The target is cytidylate kinase from Methanosarcina acetivorans.

Target sequence: MQITVSGLPGSGTTTLSRLLSDYYELELISSGEIFRRMAKERGMSLADFGAMAEKDPSIDLDIDKNQKSIIHTQDDLVLESRLAGHMAKGVPNVLKIWIKAPLLTRVKRIQRREKTISFDEELAKTVEREKSEALRYKNYYGIDITDLSIYDIVIDSEKWNQYQTLDILRVAIDALVGPE

Starting binder sequence: QIPPSWDGEPSDPEAHRRLFAQVLRRVTALAEDPRGPEYRDALRALRGWVRLGEKYGLFNEDNAALRRRAERALQ

Backbone model:
């Protein structure tokens, strides 16, 4: 069983991917986990590797390459990242999920989690981050991150709580596994 | 572990309990014809919700009877 979980920052991807992983007993692989593995392989702290990655675009390309390799070669996993659904292109029977929420809701969630800056500062930071990432995906891969046509399910985490969301997705996943 | 919630939102263990009770009622209703794929799917769902409830400490004295019924149904 292979599932991808994608969404903009603060949409609920971390929570949903954890729930799916725990519910179905699947390995959870996130872009953050790949990032930590790469830092460890280079003998660097997360802070130092993060600073290097901001200056070296090849690090992001390596993360994307790792994600593609994982979803093409491993089974029984949840892959959580912005591009995971796109990286699954050509893999049969992958369930590709996008989780959405309005910008202001996502910013509120991020600000409450991080607690380091004001709502207005977090709004500005988040808008700039999303703009920068969208430009990177377009320039490197020709991907329009706002085009959700590749996803099998798009679900709104402002409308549904995490357990209602899981129950909705459970019905879809059970239909894919079939009677056996 | 901390019960999962959307980032920065309060946890709501009652949301799990409501869905758990609904799944258990479905298993009970389907138990009269346990050969069907619907019964197997309902048992799979019940097993998953029990697993989450145990991992995140979502069961309490108020739903202990429901949990015991679920454990018997999974035997």
């Amino acid at each position: 069983m292979q599932i991808t979980v994608s969404g903009l920052p603060g949409s609920g991807t971390t929570t949903l991917s954890r729930l799916l992983s725990d519910y179905y007993e699947l390995e959870l692989i996130s872009s953050g986990e790949i990032f930590r593995r790469m830092a460890k392989e280079r003998g660097m702290s997360l802070a130092d590797f993060g600073a290097m990655a901001e200056k070296d675009p090849s690090i992001d390309l390596d993360i994307d390459k790792n994600q593609k390799s994982i979803i093409h070669t491993q089974d029984d996993l949840v892959l959580e990242s912005r591009l995971a659904g796109h990286m699954a292109k050509g893999v049969p029977n992958v369930l590709k999920i996008w989780i959405k929420a309005p910008l202001l809701t996502r910013v509120k969630r991020i600000q409450r989690r991080e607690k380091t800056i004001s709502f207005d500062e977090e709004l500005a930071k988040t808008v700039e981050r999303e703009k920068s990432e969208a430009l990177r995906y377009k320039n490197y891969y020709g991907i329009d991150i706002t085009d959700l046509s590749i996803y099998d399910i798009v679900i709104d985490s402002e409308k549904w709580n995490q357990y209602q969301t899981l129950d909705i997705l459970r019905v879809a996943i059970d239909a894919l596994v079939g009677p056996e | 572990q901390i019960p999962p919630s959307w980032d920065g939102e309060p946890s709501d263990p009652e949301a799990h309990r409501r869905l758990f009770a609904q799944v258990l009622r479905r298993v009970t209703a389907l138990a009269e014809d346990p050969r069907g794929p619907e019964y197997r799917d309902a048992l799979r769902a019940l097993r998953g919700w029990v697993r989450l409830g145990e991992k995140y400490g979502l069961f309490n004295e108020d739903n202990a009877a429901l949990r015991r019924r679920a454990e018997r149904a999974l035997q």

All structures and binding outcomes here are computed by a model, and none is measured.

## Variant 1: W6A, D7Q, R40M, L52W

In a binder loop, Trp6 nestles among target residues including Thr15, Leu16, Arg109 and Gln162, while Asp7 forms a salt bridge with target Arg113. On binder helix 2, Arg40 hydrogen-bonds to the backbone of target Pro179, and Leu52 rests against target Leu19, Asp22 and Tyr23.

Predicted affinity decreases sharply from the starting design, and the model finds no reliable placement. Removing the large Trp6 ring is a plausible cause, though any of the changes could contribute.

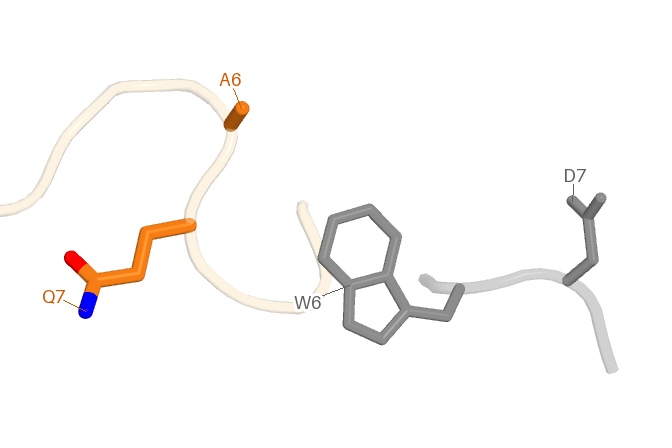
W6A and D7Q, with the old binder overlaid on the new pose; old side chains are gray, new ones orange, and target residues, where drawn, blue. Each close-up shows one of several predicted models, with close polar atoms joined by dashes; the text follows the consensus of the predictions, so the two can differ.

## Variant 2: W6Q, G48L

Besides packing, binder Trp6 hydrogen-bonds to the target backbone at Ser157 and Trp160. Gly48, on binder helix 2, grazes target Tyr23.

This variant is a far poorer predicted binder, with no dependable pose. Glutamine probably cannot replace the broad indole surface, and leucine may not fit where glycine sits.

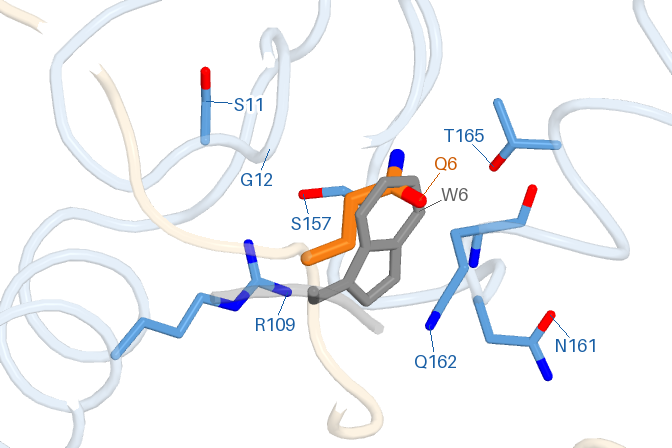
W6Q among target residues including Gly12, Arg109, Ser157 and Gln162.

## Variant 3: S5N, W49Y, R51Y, L52F

The backbone of binder Ser5 hydrogen-bonds to target Thr15. On binder helix 2, Trp49 lies against target Tyr23, Tyr163, Leu166 and Asp167, Arg51 pairs with target Glu25, and Leu52 also meets Tyr23.

The variant comes out far behind in the prediction, its placement uncertain. A lost salt bridge or crowded rings around target Tyr23 could be responsible.

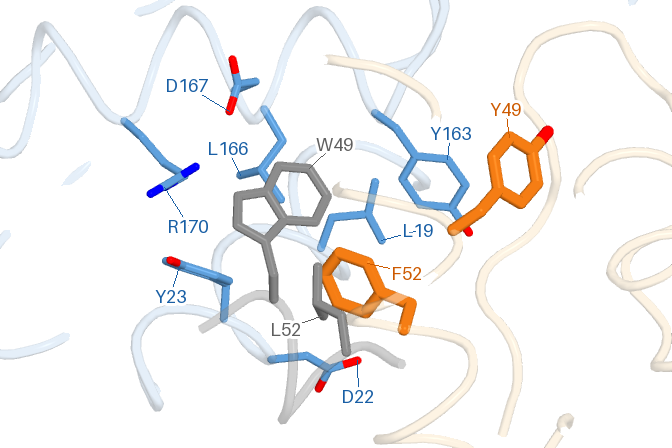
L52F and W49Y with target residues including Leu19, Tyr23, Tyr163 and Leu166.

## Variant 4: G8D, A15T

Gly8, in the binder loop, brushes target Arg109, Arg112 and Arg113. Ala15, on binder helix 1, lightly contacts target Asn161 and Tyr163.

Predicted affinity is lower. The new Thr15 hydrogen-bonds to target Asn161 and packs against Tyr163, and the Asp8 backbone bonds to the target's own Thr15. However, binder Pro4 and Ser5 lose their backbone hydrogen bonds, suggesting a loop rearrangement that costs more than it gains.

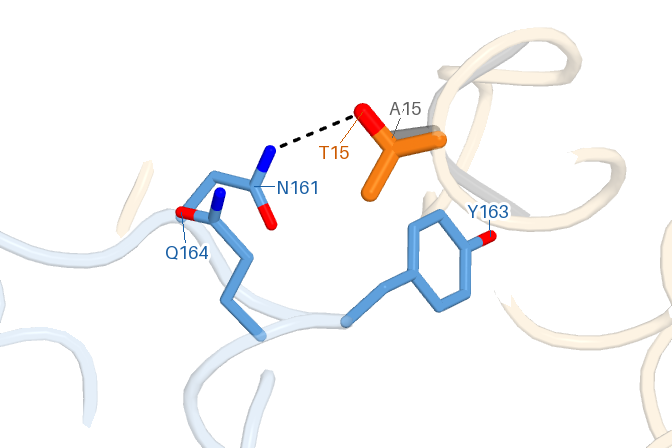
A15T beside target Asn161, Tyr163 and Gln164.

## Variant 5: S5D, D12L

Both changes lie in the binder loop, where Ser5 bonds through its backbone to target Thr15 and Asp12 just reaches target Tyr163.

By the model, this variant is less likely to bind. Leu12 gains packing against target Asn161, Gln162 and Tyr163, but Asp5 lacks the backbone bond, and binder Pro4 leaves target Leu19. The disturbed loop may outweigh the added packing.

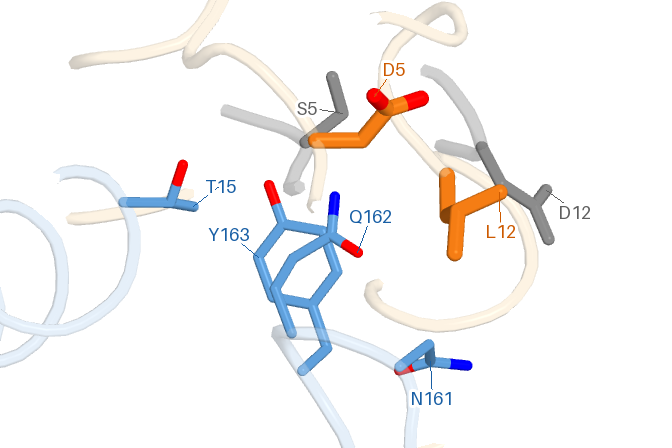
D12L and S5D with target Thr15, Asn161, Gln162 and Tyr163.

## Variant 6: E9D, H16L, W49L, L52F

Binder loop residue Glu9 forms a salt bridge with target Arg109, and His16 on binder helix 1 leans on target Tyr163. Binder Trp49 and Leu52 both touch target Tyr23.

Predicted affinity is much lower, and no trustworthy pose emerges. The shorter aspartate may miss its partner, and the reshaped helix 2 may fit poorly.

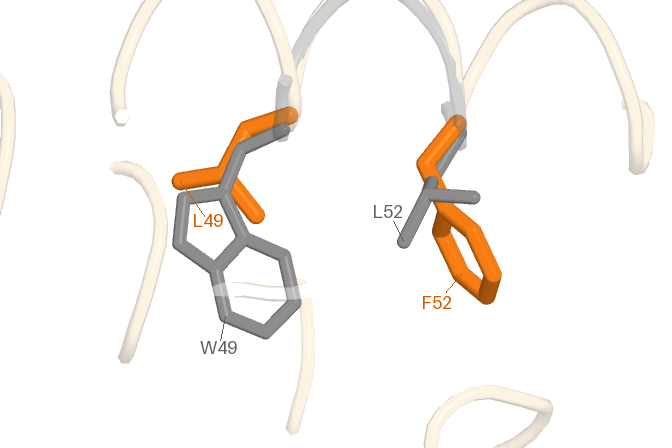
W49L and L52F, with the old binder superimposed on the new pose.

## Variant 7: W6F, D12V, A15S, R51D

Binder Trp6 occupies its pocket, while Asp12 and Ala15 skim target Tyr163. Binder Arg51 pairs with target Glu25 and hydrogen-bonds to the target backbone at Asp22 and Tyr23.

The result is a much poorer predicted binder that the model cannot place reliably. Phenylalanine lacks the indole hydrogen-bond donor, and Asp51 could repel target Glu25. Either might explain the loss.

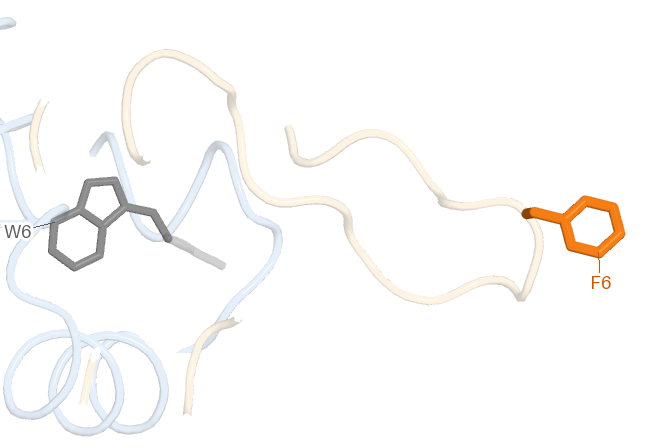
W6F, with the old binder laid over the new pose.

## Variant 8: P4N, A15T, H16L, R40A

Pro4, in the binder loop, touches target Leu19 and bonds through its backbone to target Gln162. Binder Ala15 and His16 sit by target Tyr163, and binder Arg40 bonds to target Pro179.

Predicted affinity is about the same. The new residues make little or no contact, but binder Ile2 now meets target Tyr163, and binder Pro3 meets target Thr15 and Arg18, perhaps compensating. The starting design remains the running best.

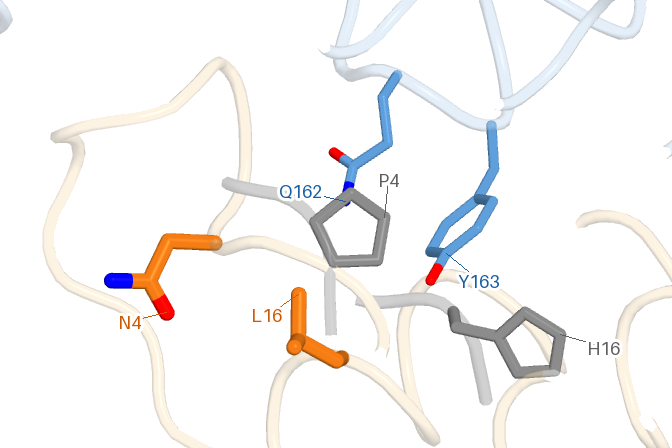
P4N and H16L near target Gln162 and Tyr163, with the old binder overlaid on the new pose.

## Variant 9: P4N, W49F

Binder Pro4 contacts target Leu19 and Gln162, and binder Trp49 spans target Tyr23, Tyr163, Leu166 and Asp167.

Predicted affinity increases, and both changes enter the running best. The Asn4 backbone bonds to target Thr15. Phe49 keeps the old partners except target Tyr163, which binder Phe20 and Val23 now contact. The smaller ring may let helix 1 settle closer, although its effect is not separated from that of P4N.

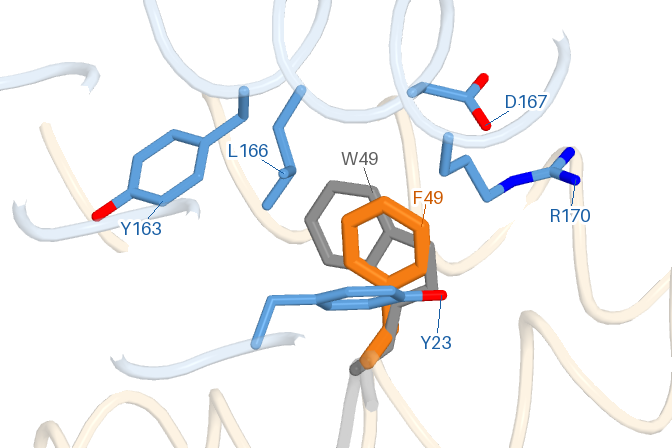
W49F with target Tyr23, Tyr163, Leu166, Asp167 and Arg170.

## Variant 10: H16Y, F49M

In the running best, His16 hydrogen-bonds to target Tyr163, and Phe49 sits against target Tyr23, Leu166 and Asp167.

This pair falls far behind in the prediction, with no clear pose. Tyrosine may be too bulky at 16, and flexible methionine may be a poor substitute for a flat ring.

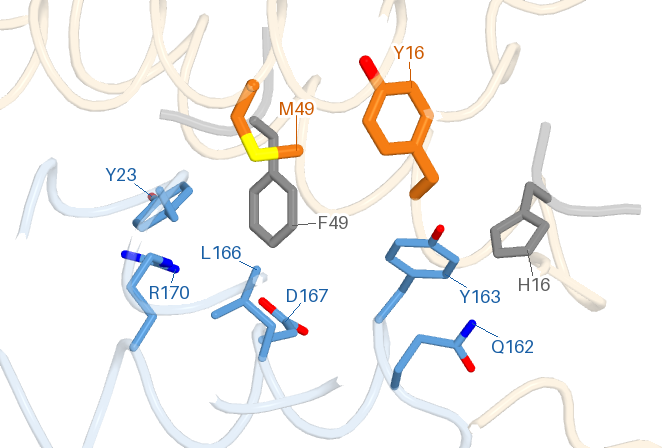
F49M and H16Y with target residues including Tyr23, Tyr163 and Leu166.

## Variant 11: V27N, G48V

Val27, on binder helix 1, makes glancing contact with target Asp167, as binder Gly48 does with target Tyr23.

Predicted affinity decreases greatly, and the placement is unreliable. As in variant 2, position 48 may lack room for a side chain, though neither variant tests this alone. Asparagine could also weaken helix 1.

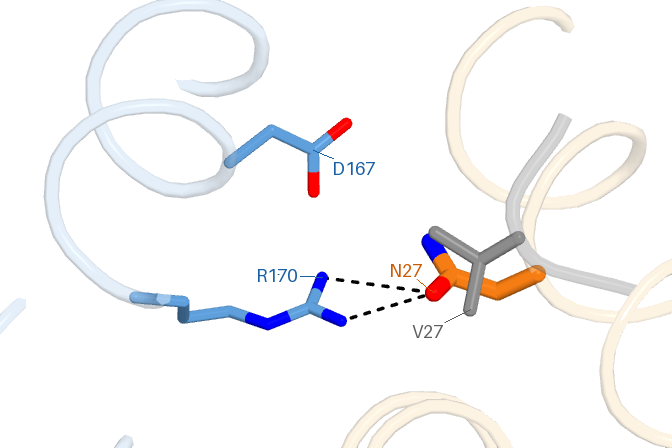
V27N beside target Asp167 and Arg170.

## Variant 12: G8D, D41S

Binder Gly8 lies at the edge of target Arg109, Arg112 and Arg113. Asp41, on binder helix 2, only brushes target Arg170.

The variant is a better predicted binder and becomes the running best. Ser41 hydrogen-bonds to target Arg170 and Asp174, while Asp8 makes only light contacts. Serine may relieve repulsion from Asp174. G8D also appears in the poorer variant 4, which points toward D41S as the helpful change without proving it.

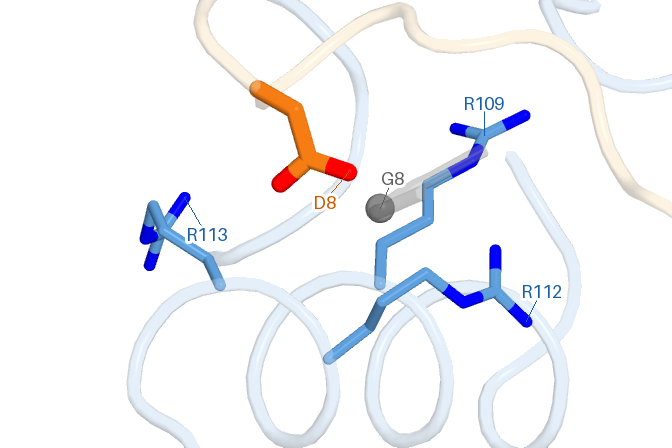
G8D near target Arg109, Arg112 and Arg113, with the old binder overlaid on the new pose.

## Variant 13: Y56R, L58V

Tyr56, on binder helix 2, lies against target Leu19 and hydrogen-bonds to target Asp22. In the following loop, Leu58 contacts target Tyr163.

The model rates this variant far less likely to bind and gives it no firm pose. Arginine could in principle pair with Asp22, but losing the ring and shortening the leucine probably sacrifice too much packing.

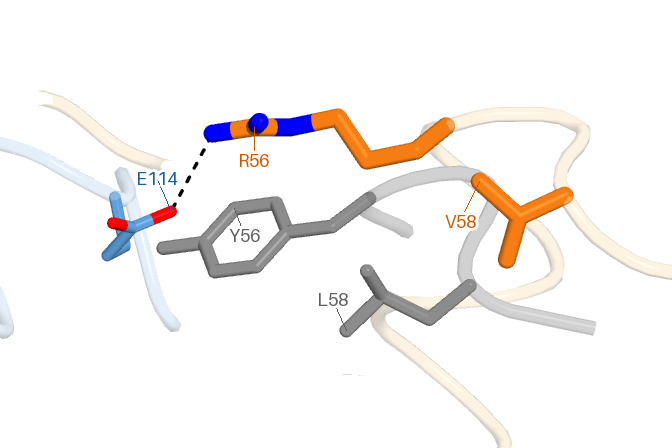
Y56R and L58V with target Glu114, the old binder superimposed on the new pose.

## Variant 14: N4L, A45L

Binder Asn4 now hydrogen-bonds to the backbone of target Ser157. Ala45, on binder helix 2, sits against target Arg170.

Predicted affinity is far lower, and the pose is uncertain. Leucine cannot make the asparagine's side-chain hydrogen bond, and at 45 it may crowd Arg170.

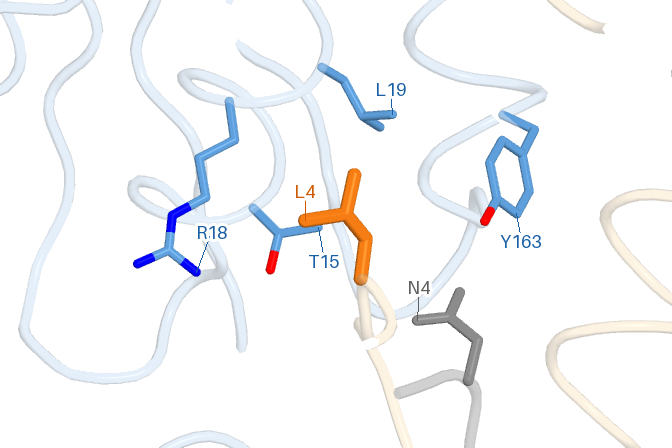
N4L with target Thr15, Arg18, Leu19 and Tyr163, the old binder laid over the new pose.

## Variant 15: E14A, A42S

Neither Glu14 on binder helix 1 nor Ala42 on helix 2 contacts the target consistently.

Predicted affinity is essentially unchanged, so the running best stays. The new residues also lack steady contacts. Elsewhere, salt bridges form with target Arg18 and Arg112 while bonds to target Asp174 disappear, possibly cancelling out.

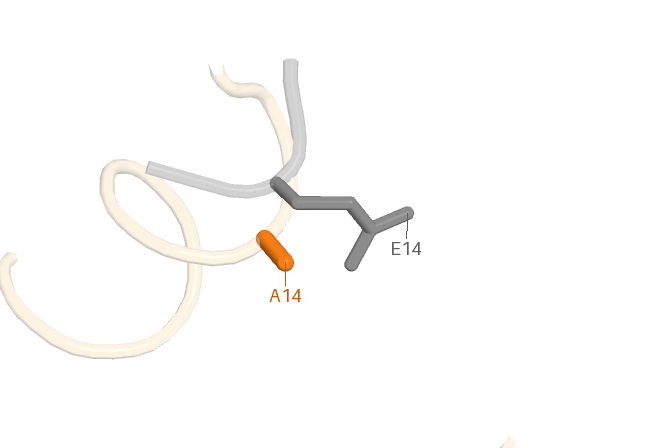
A close-up of E14A.

## Variant 16: S11A, L19A, V27I, R68E

On binder helix 1, Leu19 contacts target Asn161 and Tyr163, and Val27 grazes target Asp167. The binder's loop Ser11 and helix 3 Arg68 have no steady target partner.

This variant comes out ahead in the prediction, and all four changes are kept. Ile27 packs against target Asp167, Ala19 retains only light contact, and Ala11 just reaches target Arg112. The larger isoleucine may fill a gap, but no single change can be credited.

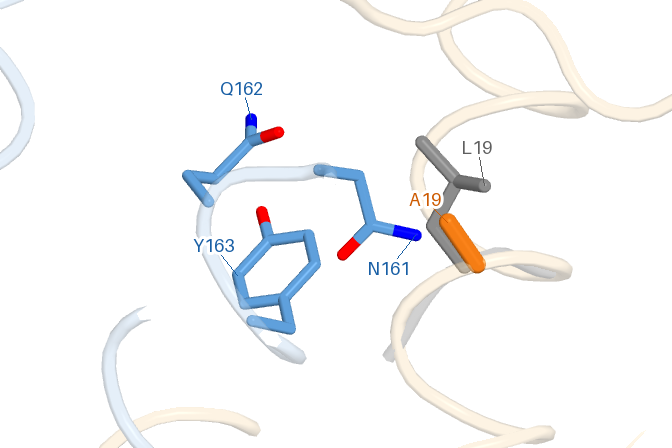
L19A beside target Asn161, Gln162 and Tyr163.

## What the predictions favor

The overall best is variant 16, with far higher predicted affinity than the start. It carries P4N, G8D, S11A, L19A, V27I, D41S, W49F and R68E.

Final binder sequence: QIPNSWDDEPADPEAHRRAFAQVLRRITALAEDPRGPEYRSALRALRGFVRLGEKYGLFNEDNAALRERAERALQ

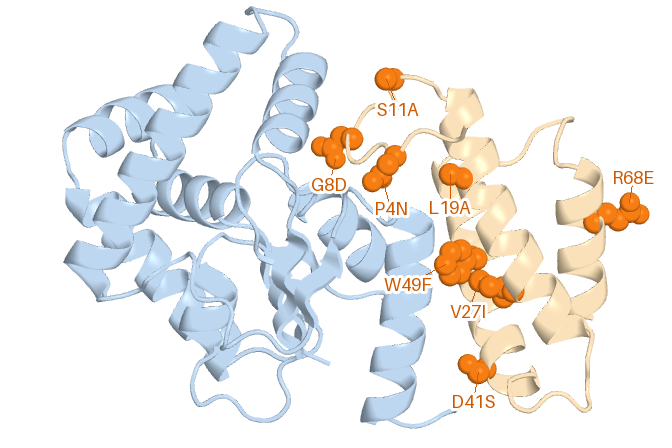
The final complex, with the target pale blue, the binder pale orange and side chains that differ from the start as orange spheres.

In the binder loop, the predictions favor tryptophan at 6, which fills the pocket around target Thr15, Arg109 and Gln162 and hydrogen-bonds to the target backbone. Asparagine at 4 adds bonds to that backbone, and an acid at 7 pairs with target Arg112.

On helix 2, they favor phenylalanine at 49 and leucine at 52 against target Tyr23, with binder Arg51, Lys55 and Tyr56 engaging target Asp22. Small residues suit 45 and 48, and a neutral hydroxyl at 41 suits the oppositely charged target Arg170 and Asp174. Nonpolar binder side chains at 20, 23, 27 and 58 cover target Tyr163 and Asp167, while binder His16 supplies hydrogen bonds nearby.

The predictions argue against replacing Trp6, enlarging 45, 48 or 52, putting tyrosine or an aliphatic residue at 49, or giving up Arg51, Tyr56 or Leu58. Each warning comes from variants with several changes, so it remains an inference about the individual position.